Interviewer: The target is a tail fiber assembly protein from Enterobacteriaceae, possibly one domain of it, and the binder is an antibody Fv.
Target sequence: MDNKMLTLKNLTRYTPETYISGVIYLRDDEGNDWYESQKLFREDTWKIVYGDDGIICSCAKDVSMLYPVDMSVTEVEALPAGFDADLTWRFDGTSIVKIPQQSV
Starting design, each chain numbered sequentially: VH: QVQLQESGPGLVKPSETLSVTCTVSGGSIFEGAYIWGWIRQPPGKGLEWIGSIDHIRKTYYNPSLKSRVTISVDTSKNQFSLKLSSVTAADTAVYYCARGSLNEGGKLYSGGQPPFEHWGQGTLVTVSS VL: DIQMTQSPSTLSASVGDSVTITCRASQSIDSFLAWYQQKPGKAPKLLIYKASTLQSGVPSRFSGSGSGTEFTLTISSLQPDDFATYYCQQFYDSPTTFGQGTKLEIK

Co-folded model of the target and the binder:
């Protein structure tokens, strides 16, 4: 398999046995907690946030700055030239690709 | 360090559309999980939230204004803009753009609309004949 | 809409005093309250969020407390730089709303 690029798929809300009132807790499809999993991401990678359609809505190098409610998070080594989390890029499961823009 | 700067028309005639643009520098609008808001302050009066746009382009409008308000982003210029239609003298105010974080110190908070930690300097828009 | 009422509207104090400004919500907002300082001709500056958490770089003489419907901002040992207008904001429910402001003036 590929090198240790971490993905947390479909982070959805749950209530753990111990929790802080007013704080949102998330777990992925495999039951991994969002806060506990943050330490598993590399510091030198970009973390991208995307929905079921792969459209990337957010990114950061500091994973603790993300808000991935009902989304997936994947780390990547680098961002493509001209990248911005402006809804014109998608993650296809392997790569960040530009969404084709409609021409008239 | 992120900086926000408003630019607006200064003077708008009644019944026309007020348009203000916020230029963001020192970071991308969509890097991280931020909400981008418009707040206004009539001279000598308090603060009123107009609306916001978040990182997934969902818009939130004050119900008192929502029939007249549009907030949009221009990602190529790293800007977000306010349009307020059918203005009257009551719309005379300093217009501020601001940023709030959906993620507070690494914790995800419910509550919907975070406080605004970063503000532009404001731009006065006067509605006058 | 959740209405935020500040008291007093104006407060006179001297350098070195301690003062308390009150903000009341028309319904419970849990701890989802922020405090701002605004000087003439300047944008508001966030001081405190989540009722009691100091924003980075804010002097420790500022403190906030309260939950539910009643909140206070306390400024101990007033400095010349602290004479300004203070606003509270609820961020519990949409639309987010501000108090009408409290002007802190030098006596």
């Amino acid at each position: 398999m590929d090198n240790k690029m971490l993905t947390l798929k479909n982070l959805t809300r749950y209530t753990p046995e111990t929790y802080i009132s007013g704080v949102i807790y998330l777990r992925d499809d495999e039951g991994n907690d969002w806060y506990e999993s943050q330490k598993l991401f590399r510091e030198d990678t970009w973390k991208i946030v995307y929905g079921d359609d792969g459209i990337i809505c957010s990114c950061a190098k500091d994973v603790s700055m993300l808000y991935p409610v009902d989304m997936s998070v994947t780390e990547v080594e680098a961002l493509p030239a001209g990248f911005d989390a402006d809804l014109t890029w998608r993650f296809d499961g392997t790569s960040i690709v530009k969404i084709p823009q409609q021409s008239v | 360090q992120v900086q926000l700067q408003e630019s607006g028309p200064g003077l708008v005639k009644p019944s026309e559309t007020l348009s203000v643009t916020c230029t963001v520098s020192g970071g991308s609008i969509f890097e991280g999980a931020y909400i981008w808001g418009w707040i206004r302050q009539p001279p000598g009066k308090g603060l009123e939230w107009i609306g916001s746009i978040d990182h997934i382009r969902k818009t939130y409008y004050n119900p008192s204004l929502k029939s007249r308000v549009t907030i949009s982003v221009d990602t190529s210029k790293n800007q977000f803009s306010l349009k307020l239609s059918s203005v009257t003298a009551a719309d005379t105010a300093v217009y501020y753009c601001a940023r709030g974080s959906l993620n507070e110190g690494g914790k995800l908070y419910s509550g919907g609309q975070p406080p605004f930690e970063h503000w532009g300097q404001g731009t006065l828009v006067t509605v006058s004949s | 809409d959740i209405q935020m009422t500040q008291s007093p509207s104006t407060l006179s104090a001297s350098v070195g005093d301690s003062v308390t400004i009150t903000c009341r919500a028309s319904q419970s907002i849990d701890s989802f309250l922020a405090w701002y300082q605004q000087k003439p001709g300047k944008a508001p500056k966030l001081l405190i969020y989540k009722a009691s958490t100091l924003q980075s770089g804010v002097p420790s003489r500022f403190s906030g407390s309260g939950s539910g419907t009643e909140f206070t901002l306390t400024i101990s040992s007033l400095q010349p730089d602290d004479f300004a207008t203070y606003y509270c904001q609820q961020f519990y429910d949409s639309p987010t709303t501000f108090g009408q402001g409290t002007k802190l003036e030098i006596k």
Everything said here about structure and binding is computed, read from how a model judges the interface, and none of it is measured. How would binding to the target shift if the binder took on H:His55Ile, H:Asn103Ser and H:Gly106Tyr together?

Designer: It would probably weaken, and by a lot. Each round builds on the best design so far and a change stays only if the prediction improves, so these three are dropped. Residues without a chain prefix are the target's. In the start, H:His55 in CDR-H2 rests against Tyr67. In CDR-H3, H:Asn103 hydrogen-bonds through its side chain to the backbone of Ser64 and Leu66 and touches Met65, while H:Gly106 only grazes Tyr35, Gln38 and Ser64. The model can't settle where the new side chains go, so the contacts can't say which change hurts.

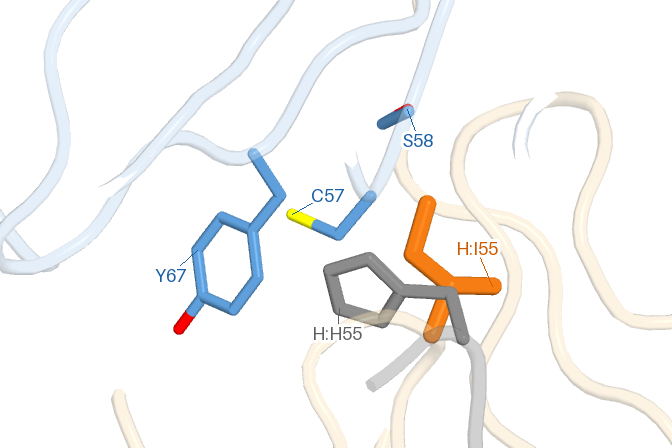
Close-up of H:His55Ile with target Cys57, Ser58 and Tyr67; the old side chain is gray, the new one orange and the target's residues blue. Throughout, dashed lines are the polar contacts of just the one model drawn; the text follows the consensus of the predictions, so the two can differ.

Interviewer: Next, H:Tyr109Asn with H:Ser110Asn, both in CDR-H3. Is this variant an improvement over the best design so far?

Designer: No, it's predicted to be a large step backward. H:Tyr109 lies against Val23, and H:Ser110 pairs backbone to backbone with Gly22 while touching Ile24. Neither asparagine gets a reliable placement. One possible reason is that swapping an aromatic ring for a small polar group suits nonpolar Val23 poorly, but the two changes aren't separated.

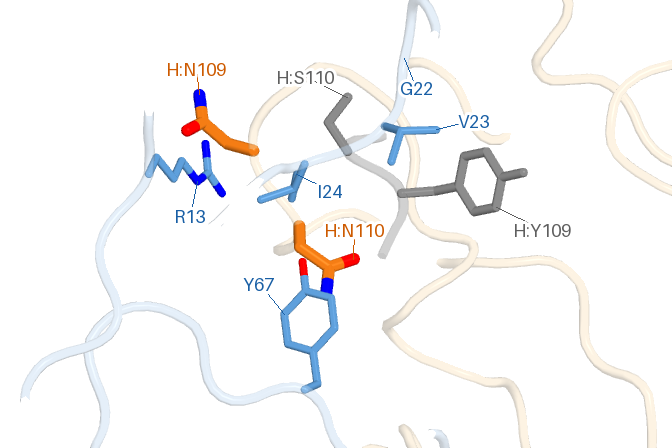
H:Tyr109Asn and H:Ser110Asn, laid onto the earlier design's pose, near target Arg13, Gly22, Val23, Ile24 and Tyr67.

Interviewer: Now a single change, H:Asn103Val. Which describes it better: a stronger binder than the best design so far, or a weaker one?

Designer: A much stronger one, by the prediction, so H:Val103 is carried forward. Asparagine's side-chain hydrogen bonds to the backbone of Ser64 and Leu66 disappear, along with its contact with Met65. Valine sits against Tyr67 instead, and H:Tyr34 in CDR-H1 picks up Met65. A nonpolar side chain beside an aromatic ring is reasonable chemistry, but the contacts alone don't explain so large a gain.

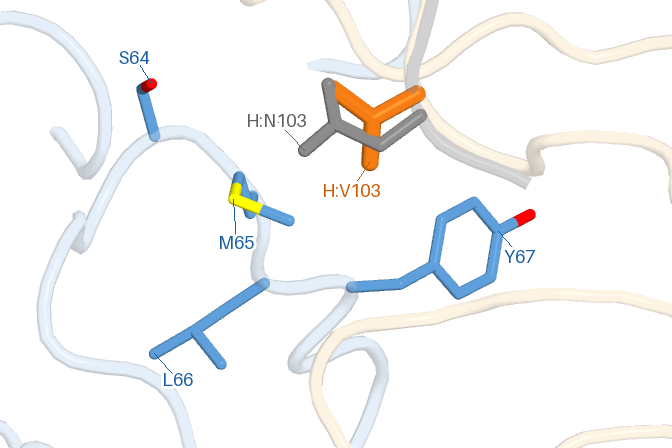
Close-up of H:Asn103Val with target Ser64, Met65, Leu66 and Tyr67.

Interviewer: With valine in place, how would binding shift if the binder took on H:Gly32Tyr, H:His55Val and H:Gly106Phe?

Designer: It would likely weaken greatly. H:Gly32, in CDR-H1, uses its backbone to hydrogen-bond with Ser58 and Cys59. H:His55 rests on Tyr67, and H:Gly106 skims Tyr35 and Ser64. None of the replacements is placed with confidence. Two glycines give way to large rings, so crowding is a fair suspicion, though no single change can be blamed.

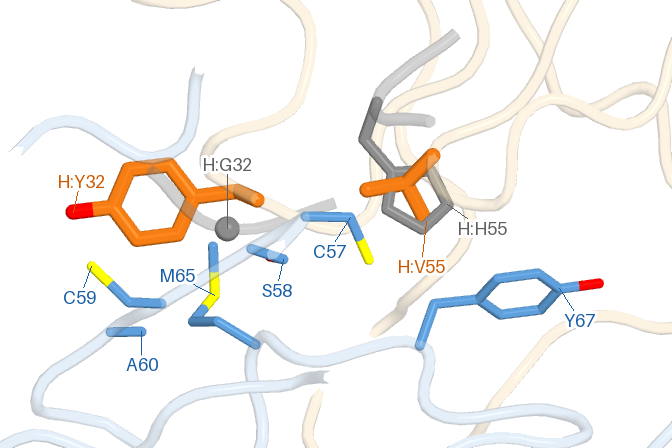
Close-up of H:Gly32Tyr and H:His55Val with target Cys57, Ser58, Cys59, Ala60, Met65 and Tyr67.

Interviewer: Is H:Val103Ala an improvement over the best design so far?

Designer: No, the model expects a clear step backward. Valine's contact with Tyr67 gives way to an alanine contact with Met65, and H:Ala33 in CDR-H1 gains Leu66. Alanine is smaller, so it probably offers too little nonpolar surface to replace what valine gives.

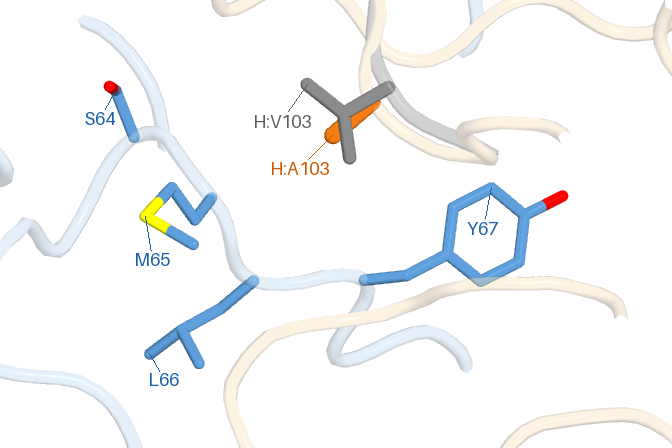
Close-up of H:Val103Ala with target Ser64, Met65, Leu66 and Tyr67.

Interviewer: And H:Gly106Ala alone: a stronger binder than the best design so far, or a weaker one?

Designer: Much weaker, as modelled. Glycine grazes Tyr35 and Ser64, and alanine does little more, adding a faint touch to Gln38. H:Leu108 even gains Trp34. Nothing in the contacts accounts for the drop. Perhaps this spot has no room for even one extra carbon.

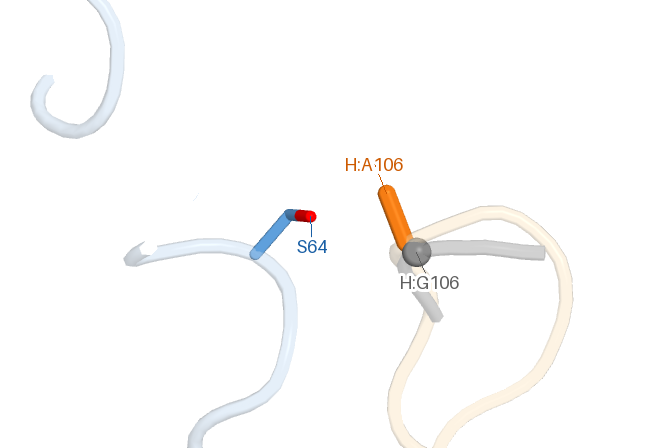
Close-up of H:Gly106Ala with target Ser64.

Interviewer: How would binding shift with H:Phe30Ile in CDR-H1 and H:Leu108Phe in CDR-H3?

Designer: It would probably weaken by a wide margin. H:Phe30 covers Ala85 and Asp86, whereas isoleucine meets Asp84. H:Leu108 touches Leu26, Tyr35 and Tyr67, and its backbone hydrogen-bonds with Ile24 and Tyr35. Phenylalanine keeps those bonds and reaches more of the target, adding Ile24, Trp34, Leu66 and Pro68. Elsewhere, H:Ser28 loses its bond to Asp84 and H:Gly32 its bonds to Ser58 and Cys59. More contacts don't guarantee a better prediction; the larger ring may simply fit less well.

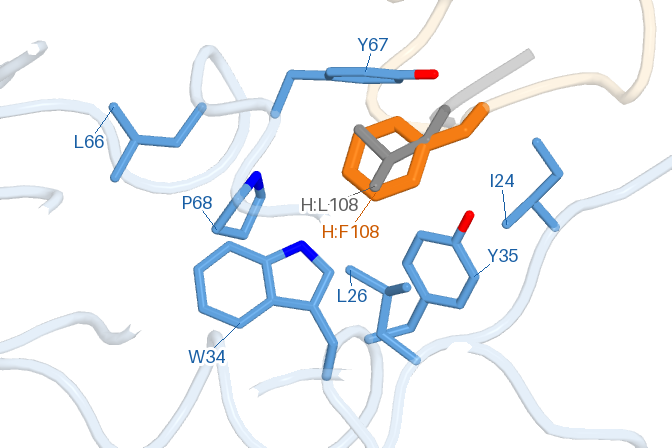
Close-up of H:Leu108Phe with target Ile24, Leu26, Trp34, Tyr35, Leu66, Tyr67 and Pro68.

Interviewer: Next, H:Val103Tyr together with H:Lys107Ile. Is that an improvement?

Designer: No, it's predicted to be a step backward, a plain one. Tyrosine leaves Tyr67 for Ser64 and Met65. H:Lys107 touches Val23, and isoleucine keeps that while adding Tyr35. H:Ala33 gains Leu66, and the backbone of H:Gly106 gains bonds to Gln38 and Ser64, while H:Gly32 loses its bond to Ser58. On paper that's more gained than lost, so the contacts don't explain the result.

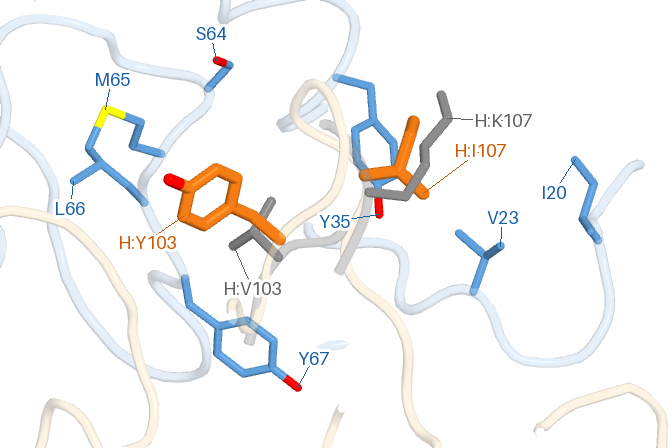
Close-up of H:Val103Tyr and H:Lys107Ile with target Ile20, Val23, Tyr35, Ser64, Met65, Leu66 and Tyr67.

Interviewer: Take H:Lys107Asn by itself. Stronger than the best design so far, or weaker?

Designer: Weaker, the model suggests, by a clear amount. Both side chains touch Val23, so the contact list hardly moves. Asparagine is shorter and lacks lysine's long carbon chain, which probably means less nonpolar surface against Val23.

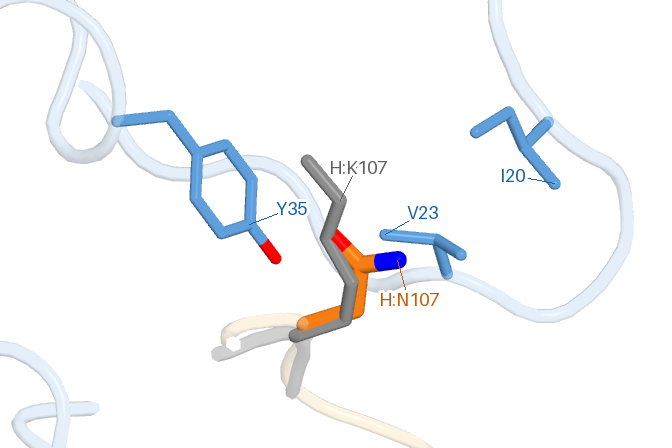
Close-up of H:Lys107Asn with target Ile20, Val23 and Tyr35.

Interviewer: How would binding shift with H:Phe30Ile and H:Leu108Tyr?

Designer: It would likely weaken greatly. H:Phe30 gives up its place over Ala85 and Asp86, and H:Leu108 its place among Leu26, Tyr35 and Tyr67. Neither new side chain is positioned reliably. Tyrosine is bulkier than leucine and adds a polar group, which may suit that nonpolar site poorly, but H:Phe30Ile could share the blame.

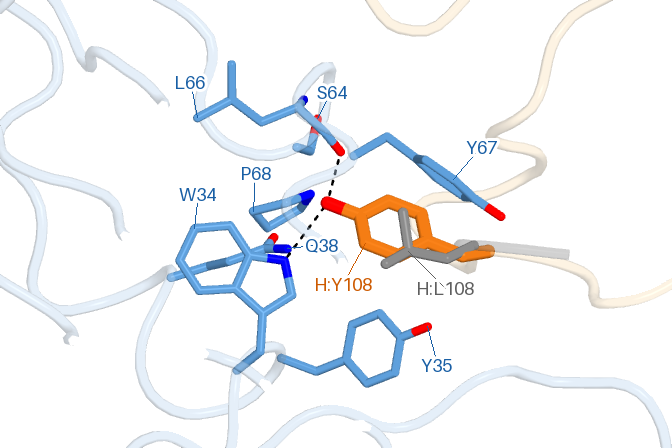
Close-up of H:Leu108Tyr with target Trp34, Tyr35, Gln38, Ser64, Leu66, Tyr67 and Pro68.

Interviewer: Now H:Phe30Thr with H:Ser110Asp. Is this variant an improvement over the best design so far?

Designer: Yes, a clear predicted improvement, and both changes are kept alongside H:Val103. Threonine hydrogen-bonds to Asp84 and still touches Asp84, Ala85 and Asp86. Aspartate forms a salt bridge with Arg13 and keeps the backbone pairing with Gly22 and the contact with Ile24, which H:Leu108 now touches too. H:Ser28 and H:Gly32 lose the same bonds as in the H:Phe30Ile and H:Leu108Phe round, so those losses needn't sink a design. A small polar side chain plausibly suits acidic Asp84, but the two changes share the credit.

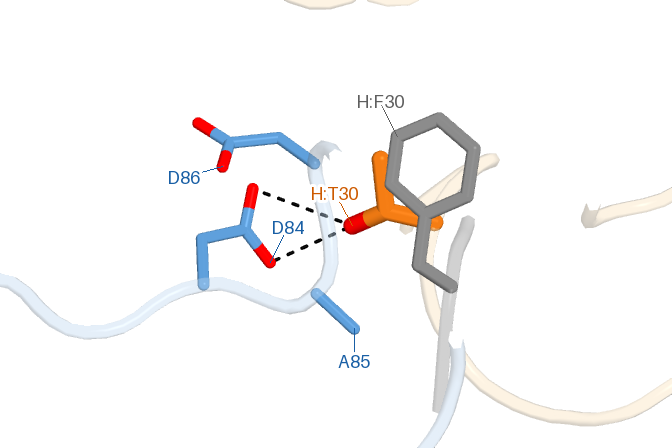
Close-up of H:Phe30Thr with target Asp84, Ala85 and Asp86.

Interviewer: On that design, consider H:Tyr34Ile, H:Leu108Lys and L:Phe32Asn. A stronger binder, or a weaker one?

Designer: A far weaker one, by the prediction. H:Tyr34 only brushes Met65, H:Leu108 fills its nonpolar site, and L:Phe32 in CDR-L1 lies against Gly22. The model has no dependable placement for any replacement. A charged lysine among Leu26, Tyr35 and Tyr67 is a likely problem, though the round doesn't isolate it.

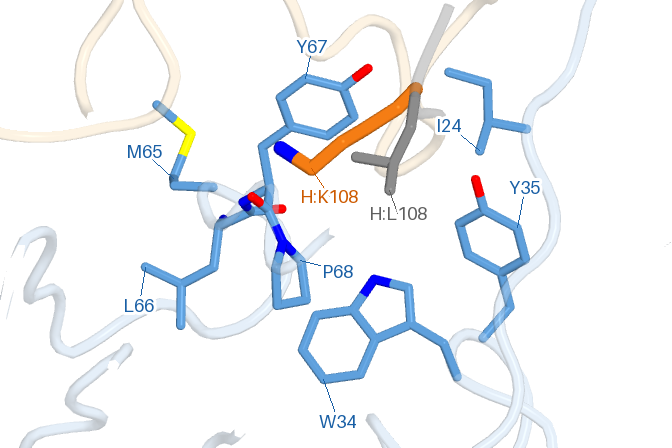
Close-up of H:Leu108Lys with target Ile24, Trp34, Tyr35, Met65, Leu66, Tyr67 and Pro68.

Interviewer: How would binding shift with H:Gly106Ala and H:Tyr109Phe?

Designer: It would probably weaken, again by a lot. Alanine makes the same faint touches to Tyr35, Gln38 and Ser64 as before, and phenylalanine stays on Val23. H:Arg57 in CDR-H2 even gains a side-chain bond to the backbone of Ala85. H:Gly106Ala also does badly alone, so it's the likelier culprit, while the effect of H:Tyr109Phe stays unknown.

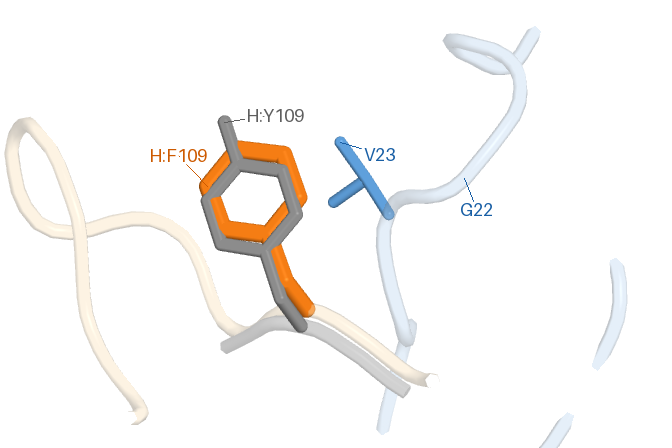
Close-up of H:Tyr109Phe with target Gly22 and Val23.

Interviewer: Is H:Lys107Leu an improvement over the best design so far?

Designer: No, it's expected to be on par, so lysine stays. Lysine touches Ile20 and Val23; leucine keeps Val23 and swaps Ile20 for Tyr35. Leucine has no charge, so the charge is probably not what matters here. Nonpolar reach seems to be enough.

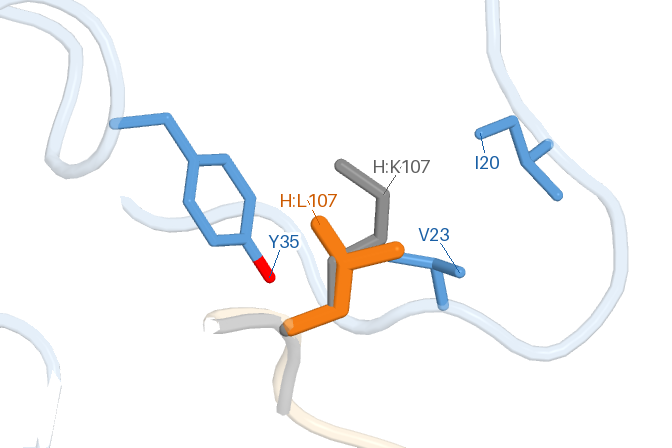
Close-up of H:Lys107Leu with target Ile20, Val23 and Tyr35.

Interviewer: Next, H:Arg57Val with H:Asp110Ile. Stronger, or weaker?

Designer: Much weaker, in the model's view. H:Arg57 lies along Leu87, which the shorter valine hardly reaches. Isoleucine gives up the salt bridge with Arg13 but keeps the backbone pairing with Gly22 and the contact with Ile24, and also touches Gly22. H:Thr30 loses its contact with Asp84, and H:Leu108 loses Ile24. The lost reach at position 57 may matter, but the pair can't be untangled.

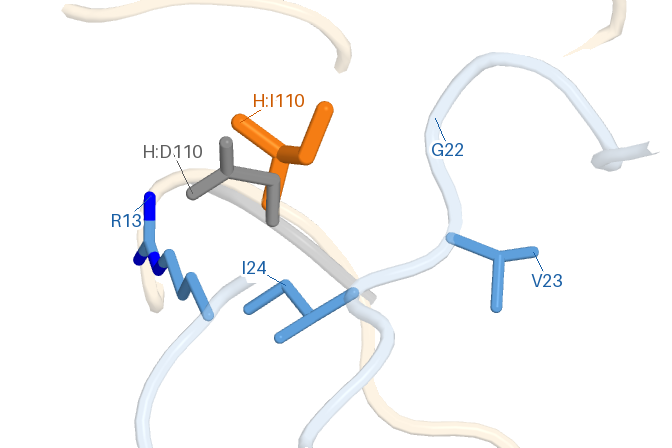
Close-up of H:Asp110Ile with target Arg13, Gly22, Val23 and Ile24.

Interviewer: How would binding shift with H:Leu102Gly, H:Val103Asn and H:Asp110Val, all in CDR-H3?

Designer: It would probably strengthen, by a clear amount, and all three are carried forward. H:Leu102 rests on Tyr67, which glycine scarcely meets. Asparagine returns at 103 and recovers its side-chain bonds to the backbone of Ser64 and Leu66. Valine at 110 loses the salt bridge and the pairing with Gly22, leaving slight touches to Ile24 and Tyr67. H:His55 gains Cys57, the backbone of H:Tyr109 gains a bond to Tyr67, and H:Leu108 loses Ile24. The recovered bonds may help, but no change can be credited alone.

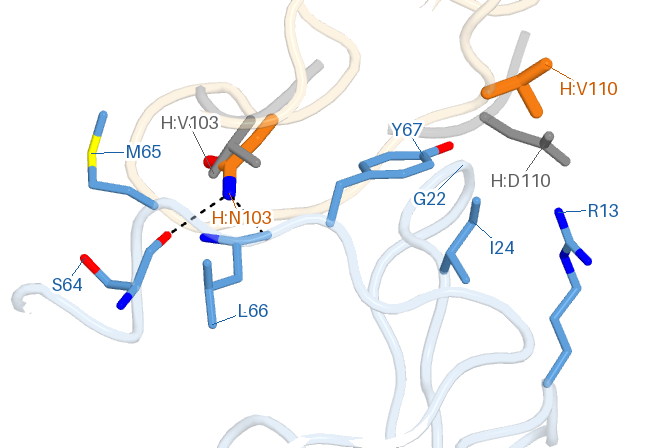
Close-up of H:Val103Asn and H:Asp110Val with target Arg13, Gly22, Ile24, Ser64, Met65, Leu66 and Tyr67.

Interviewer: Now H:Arg57Lys with H:Leu108Ser. Is that an improvement?

Designer: No, a large step backward is predicted. H:Arg57 gives up Leu87, and H:Leu108 gives up Leu26, Tyr35 and Tyr67, with no trustworthy placement for either replacement. Serine is small and polar, so it probably can't fill leucine's nonpolar site, though H:Arg57Lys may contribute.

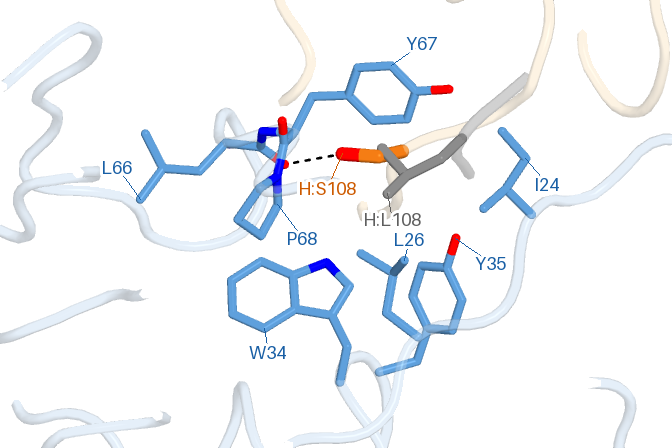
Close-up of H:Leu108Ser with target Ile24, Leu26, Trp34, Tyr35, Leu66, Tyr67 and Pro68.

Interviewer: Which design ends up as the overall best?

Designer: The one from the H:Leu102Gly, H:Val103Asn and H:Asp110Val round, which is predicted to bind far better than the start. It differs from the start at only three positions, H:Phe30Thr, H:Leu102Gly and H:Ser110Val, because position 103 is back to asparagine.
Final design: VH: QVQLQESGPGLVKPSETLSVTCTVSGGSITEGAYIWGWIRQPPGKGLEWIGSIDHIRKTYYNPSLKSRVTISVDTSKNQFSLKLSSVTAADTAVYYCARGSGNEGGKLYVGGQPPFEHWGQGTLVTVSS VL: DIQMTQSPSTLSASVGDSVTITCRASQSIDSFLAWYQQKPGKAPKLLIYKASTLQSGVPSRFSGSGSGTEFTLTISSLQPDDFATYYCQQFYDSPTTFGQGTKLEIK

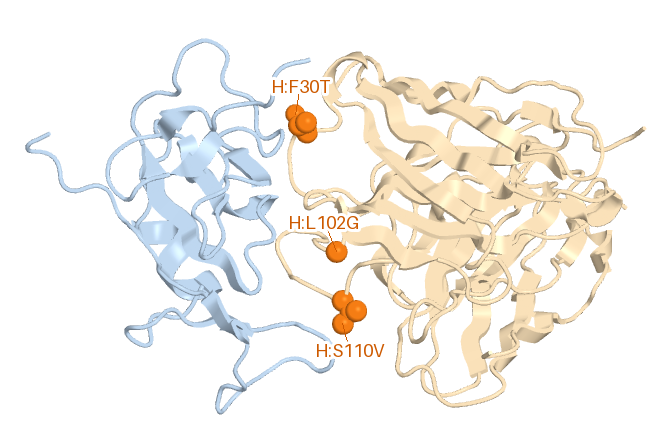
The whole final complex, with the target pale blue, the binder pale orange and the side chains that differ from the start as orange spheres.

Interviewer: So what does this target want from a binder?

Designer: The predictions favor a CDR-H3 built around H:Leu108, set among Leu26, Tyr35 and Tyr67 with its backbone bonded to Ile24 and Tyr35. Phenylalanine, tyrosine, lysine and serine all sit in much weaker variants there, though always alongside other changes. H:Gly106 is best left as glycine: even alanine alone is costly, and larger residues appear only in poor combinations.

Position 103 depends on its surroundings. Valine beats asparagine in the starting background, yet asparagine returns in the best design, bonded to the backbone of Ser64 and Leu66. Alanine is worse, and serine and tyrosine appear only in losing combinations. Position 107 favors a side chain with nonpolar reach toward Val23, such as lysine or leucine, over short asparagine.

Position 110 tolerates variety: aspartate and valine both appear in improved designs, so the salt bridge to Arg13 looks useful but not essential. Near Asp84, Ala85 and Asp86, small polar threonine at position 30 looks promising, while isoleucine appears only in losing pairs. It also seems prudent to keep H:Arg57 against Leu87, H:His55 near Cys57, H:Tyr109 by Val23 and L:Phe32 on Gly22, since every variant that alters them is predicted to be much weaker, though none tests them alone.

What to avoid, then, is bulk at the glycines, charge or polarity in leucine's site, and counting contacts as if more always meant better.